Student: Which surface of the target, a bacterial uracil-DNA glycosylase-like domain-containing protein, does this minibinder cover?

Target: MLLPTESECRNFDDKWASFLSSDKTNKNIFKLRKHVLEYESEQLIPIKRDKRPPLLLILGNPASHSVKEGMFFSFEGNKKEHRFWTRILKPAGVLNLSYDSNLPVKKLNEQRKKQLLALDYESPFRIGLCVFITIPSAPGGKWGGVAGVQKLIGIRALRLLEIGETKRIQLCVKKFIGTNGKVVVFQKNAWNALRSSKDPEYKLALAKDGKLKGRLKEMTKIPLLGVPPTRLAGPCSKILRQLVEE

Starting binder: MTVEELLEELLEVLIEIRKAARKSGDEEAVDVLDIAIQSVVTAMTINRNKDALGGPETGLTPPLDDDD

Tutor: It covers an exposed strand and a neighbouring helix. The binder's short strand pairs with the target's around L37 and Y39, its first helix touches the target's H35, and its second lies along the target's R156, L160 and G164. All structures and outcomes here are computed, not measured.

Student: What comes of the binder changes D34->L and G54->Y?

Tutor: The modelled interface deteriorates sharply, leaving no reliable pose. D34 forms a salt bridge with the target's R156, which leucine cannot keep, while tyrosine may crowd the loop where G54 grazes the target's Q43 and L117. Either could be responsible, and the starting design remains the parent, the best so far.

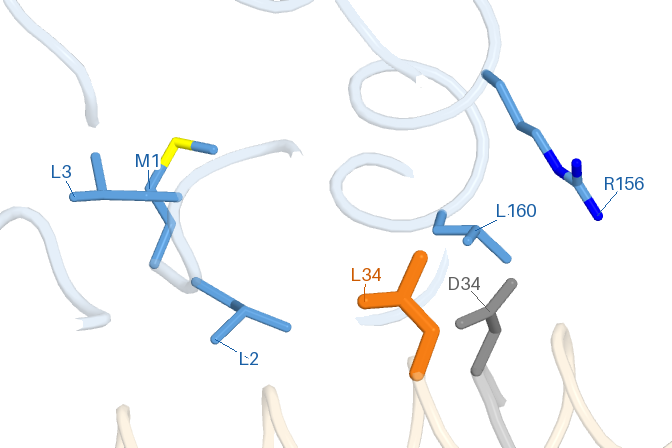
D34->L near the target's R156 and L160, with the old side chain gray, the new one orange and target residues blue. Here and below, any dashes link polar atoms that lie close in one sampled model; the text follows the consensus of the predictions, so the two can differ.

Student: And E57->W, in the binder's loop?

Tutor: It is predicted to be helpful. Position 57 keeps its backbone hydrogen bond to the target's S41 and its packing on Q43, and now also lies against S41, E42 and R168. The broad ring probably covers surface that glutamate leaves open. This becomes the parent.

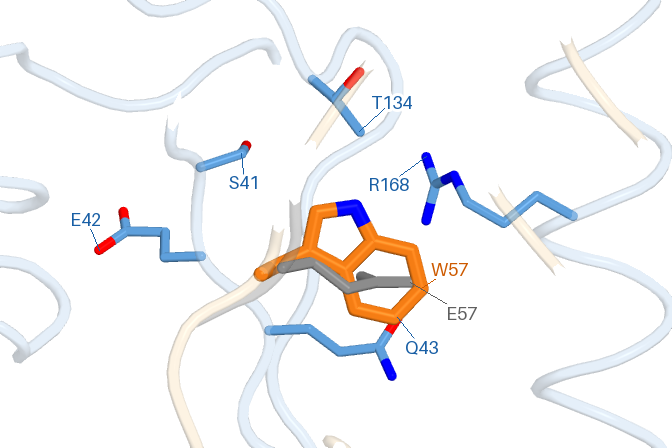
E57->W with the target's S41, E42, Q43 and R168.

Student: How about T42->M with K50->A?

Tutor: The pair is predicted to be harmful and is dropped. On the second helix, methionine reaches beyond the target's G164 to K167, but alanine gives up a faint contact with K175, and the binder's T61 leaves the target's Y39. Neither change can be blamed alone.

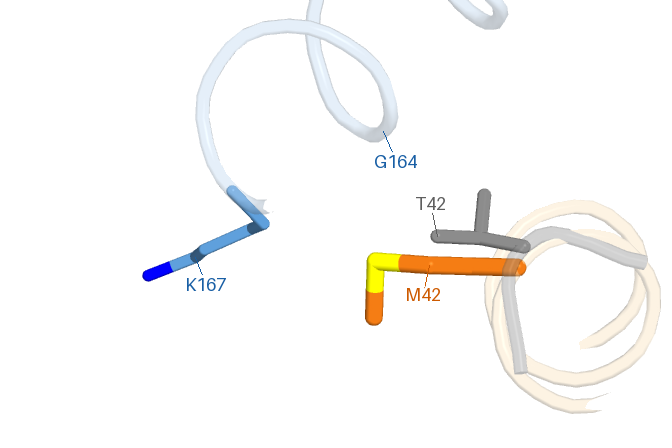
T42->M beside the target's G164 and K167.

Student: Suppose a trial combines I15->H, W57->Y, L60->Y and T61->V.

Tutor: Together they are predicted to be harmless, with no gain, so the parent stays. The pose shifts, though histidine still touches the target's H35. Tyrosine 57 moves its backbone bond from the target's S41 to Y39, tyrosine 60 leaves E38, and valine 61 loses the backbone bond to L37. The contacts don't explain why this costs so little.

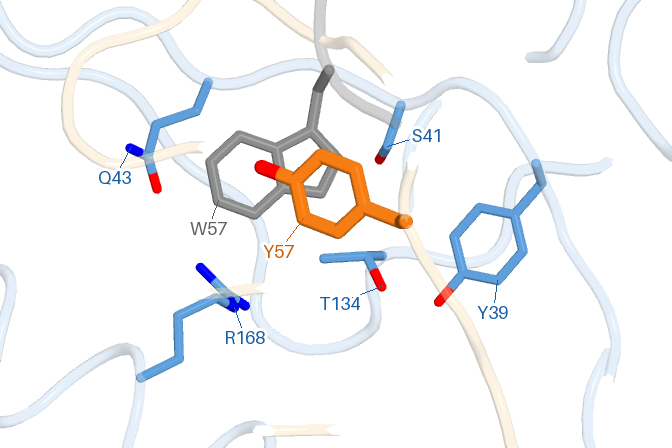
W57->Y near the target's Y39, S41 and T134, with the old binder laid onto the new pose.

Student: What about E8->K, I15->V, G54->N and D65->E?

Tutor: The modelled interface holds about level, and none is kept. Lysine loses a marginal contact with the target's R33, valine still meets H35, asparagine settles against L117, and glutamate reaches F12. Position 54 can evidently hold more than glycine.

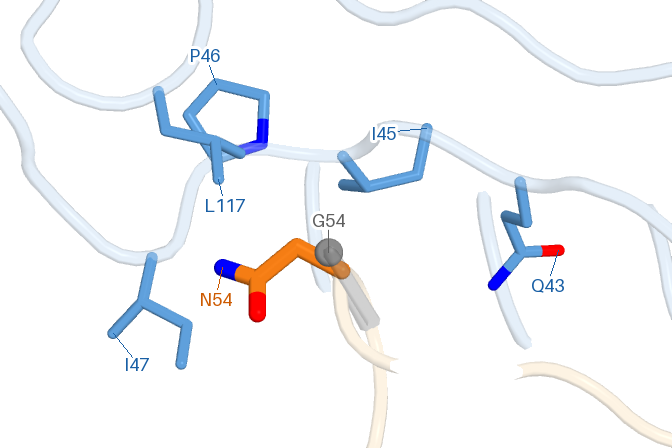
G54->N near the target's I45 and L117.

Student: What do L64->A and D66->N do in the binder's tail?

Tutor: They are predicted to be harmless, leaving the parent in place. Alanine touches the target's F12 and I153 as leucine does, suggesting that bulk is dispensable there. Asparagine adds a hydrogen bond to the target's D13, without evident benefit.

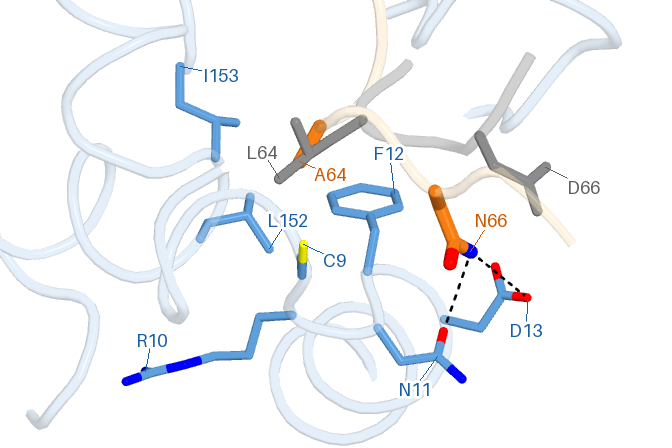
L64->A and D66->N near the target's N11, F12, D13 and I153.

Student: And L53->F with L64->I?

Tutor: The modelled interface is essentially unchanged, as is the parent. Phenylalanine still rests on the target's I47 but lacks leucine's backbone bond to I45, while isoleucine keeps F12 and loses I153.

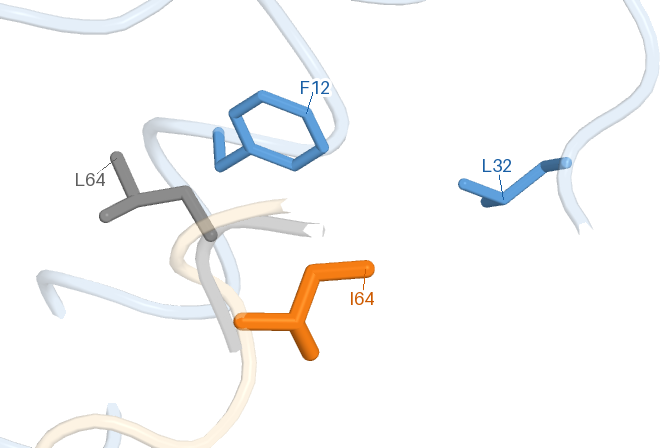
L64->I near the target's F12 and L32, with the old binder laid onto the new pose.

Student: How do V32->I and Q38->M fare on the second helix?

Tutor: The modelled interface deteriorates, so both are discarded. Position 32 has no lasting target contact either way. Methionine adds the target's L161 to glutamine's contact with L160, but the binder's L11 and L64 lose the target's H35 and I153, respectively. Those distant losses may outweigh the local gain.

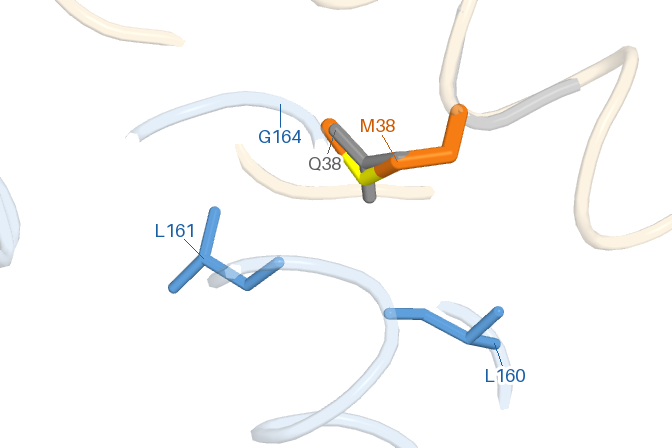
Q38->M against the target's L160 and L161.

Student: What happens with I35->K and L53->M?

Tutor: These are predicted to be harmless but are not adopted. Position 35 only brushes the target's L160 either way, which may be why it accepts a charge. Methionine keeps the backbone bond to the target's I45 and packs on it as well as I47.

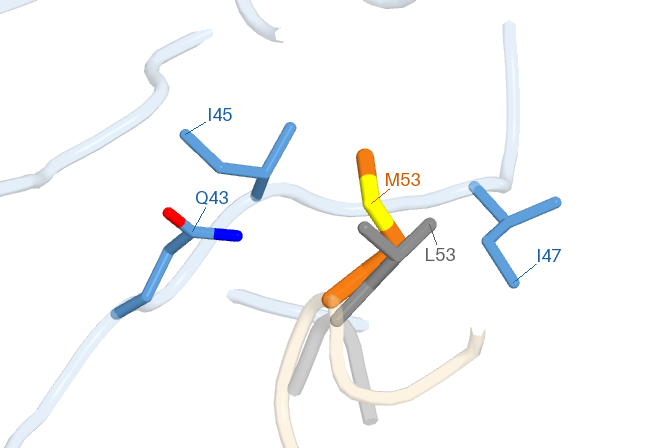
L53->M beside the target's I45 and I47.

Student: And E12->A with G54->T?

Tutor: The modelled interface barely moves, and the parent stands. Alanine gives up a salt bridge with the target's K34 while still touching H35, and threonine leans on L117. That bridge seems dispensable, unless threonine compensates.

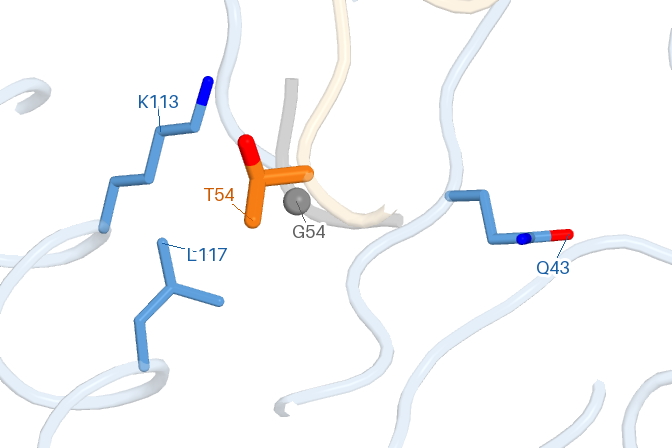
G54->T near the target's Q43, K113 and L117.

Student: What about R22->K, Q38->D, L60->Y and D66->N?

Tutor: This set is predicted to be harmful and is left behind. Lysine grazes the target's E8, and tyrosine and asparagine form hydrogen bonds to its E38 and N11. But the pose shifts, and the binder's L11, E12 and P63 all lose the target's H35. Aspartate's charge against the target's hydrophobic L160 is a plausible cause, though unproven.

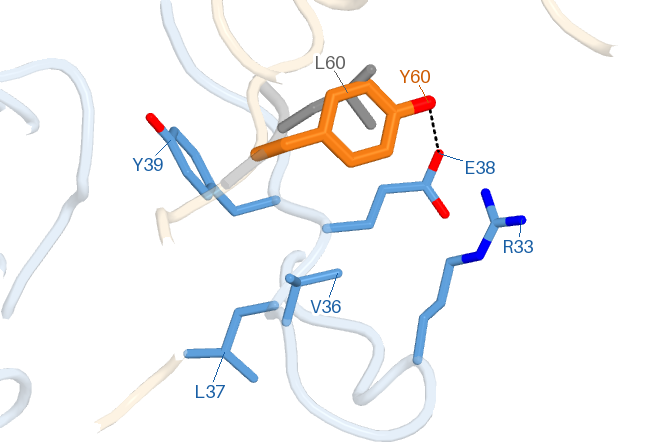
L60->Y beside the target's strand from V36 to Y39.

Student: How does the binder take P63->V and D65->N?

Tutor: The modelled interface improves, giving a new parent. Valine retains proline's packing on the target's H35 and V36, adds L37, and forms a backbone hydrogen bond with H35. Proline lacks an amide hydrogen to donate, so valine plausibly extends the strand pairing. Position 65 has no persistent contact before or after, though removing its charge could contribute.

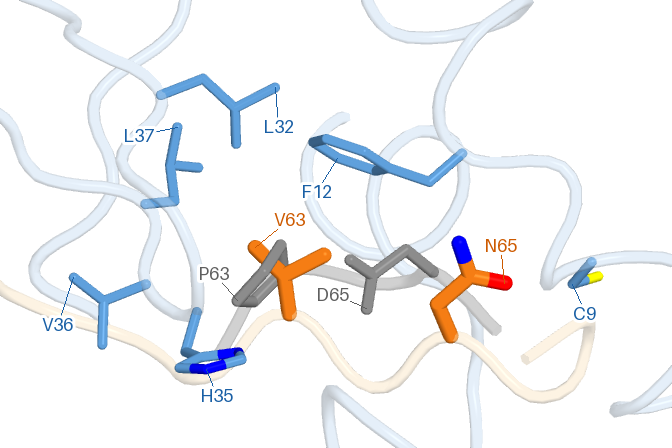
P63->V and D65->N near the target's F12, H35, V36 and L37.

Student: And A43->D with T61->F?

Tutor: The pair is predicted to be helpful and is carried forward. On the second helix, aspartate forms a salt bridge with the target's K167, where alanine makes no steady contact. Phenylalanine keeps the backbone bond to the target's L37 and contact with I135, trading packing on L37 and Y39 for M1, I153 and L161. Both charge pairing and hydrophobic burial may help.

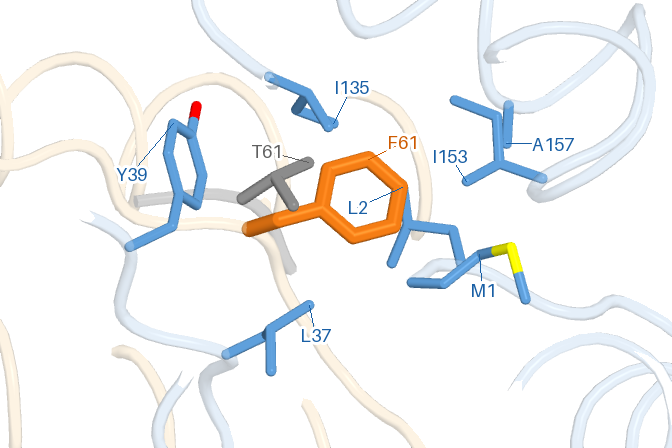
T61->F among the target's M1, L37, I135 and I153.

Student: What does T58->I do on the binder's strand?

Tutor: It is predicted to be harmless, and threonine stays. Isoleucine touches the target's E40 as well as E38, but these acidic neighbours probably offer little to a hydrophobic group.

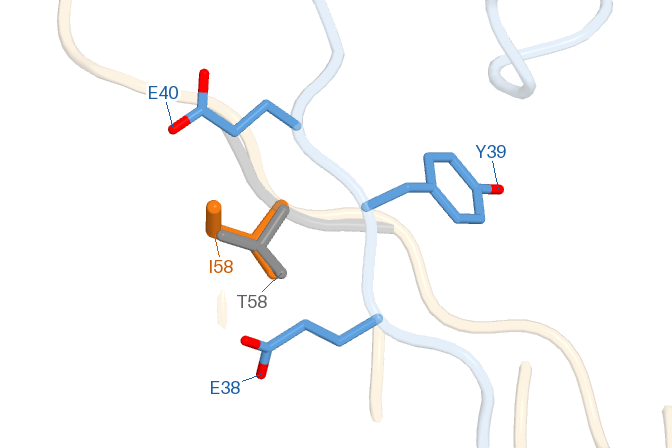
T58->I beside the target's E38 and E40.

Student: What of V41->F, L53->F, L64->I and D67->K?

Tutor: With these the modelled interface improves, and all are kept. Phenylalanine 41 packs on the target's V36, which valine only skims. Phenylalanine 53 exchanges the target's I47 for packing on I45 and K175, and isoleucine moves from its M1 and L2 to R10. Lysine replaces a likely repulsion from the target's E6 with a salt bridge to D14. Since the changes at 53 and 64 gave no gain on an earlier parent, 41 and 67 are likelier contributors, though neither is isolated.

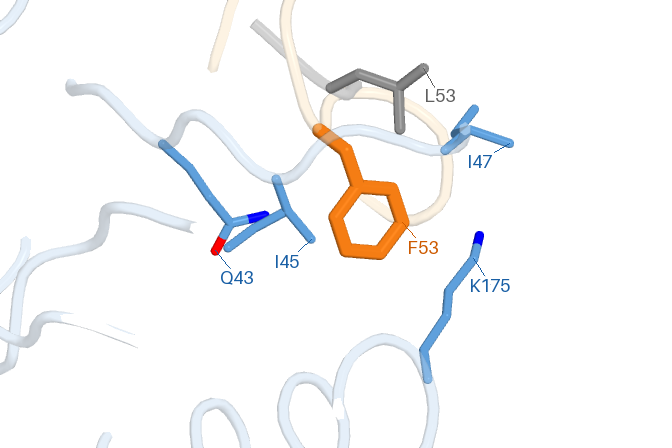
L53->F near the target's I45, I47 and K175.

Student: Which design is best overall?

Tutor: That one, whose modelled interface is confident and far better than the starting design's.

Final binder: MTVEELLEELLEVLIEIRKAARKSGDEEAVDVLDIAIQSVFTDMTINRNKDAFGGPWTGLFPVINDKD

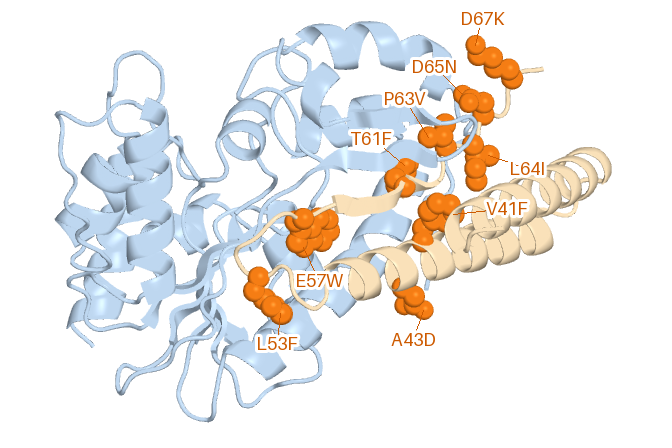
The final complex, with the target pale blue, the binder pale orange and side chains that differ from the start as orange spheres.

Student: So what does this target want from a binder?

Tutor: The predictions favor backbone pairing from binder positions 57, 59, 61 and 63 to the target's S41, Y39, L37 and H35. Tryptophan at 57 has the clearest support, as the only helpful change made alone. With credit shared, they also favor valine over proline at 63, phenylalanine at 61 against the target's I135 and I153, and phenylalanine at 41 against its V36. Charges fit in complementary pairs: the binder's D34, D43 and K67 with the target's R156, K167 and D14.

They argue against losing D34 while putting a large ring at 54, and against pairing methionine at 42 with alanine at 50. Glutamine is the safer choice at 38, since both replacements appear in trials predicted to be harmful. Extra contacts alone, as at 58, need not improve the modelled interface.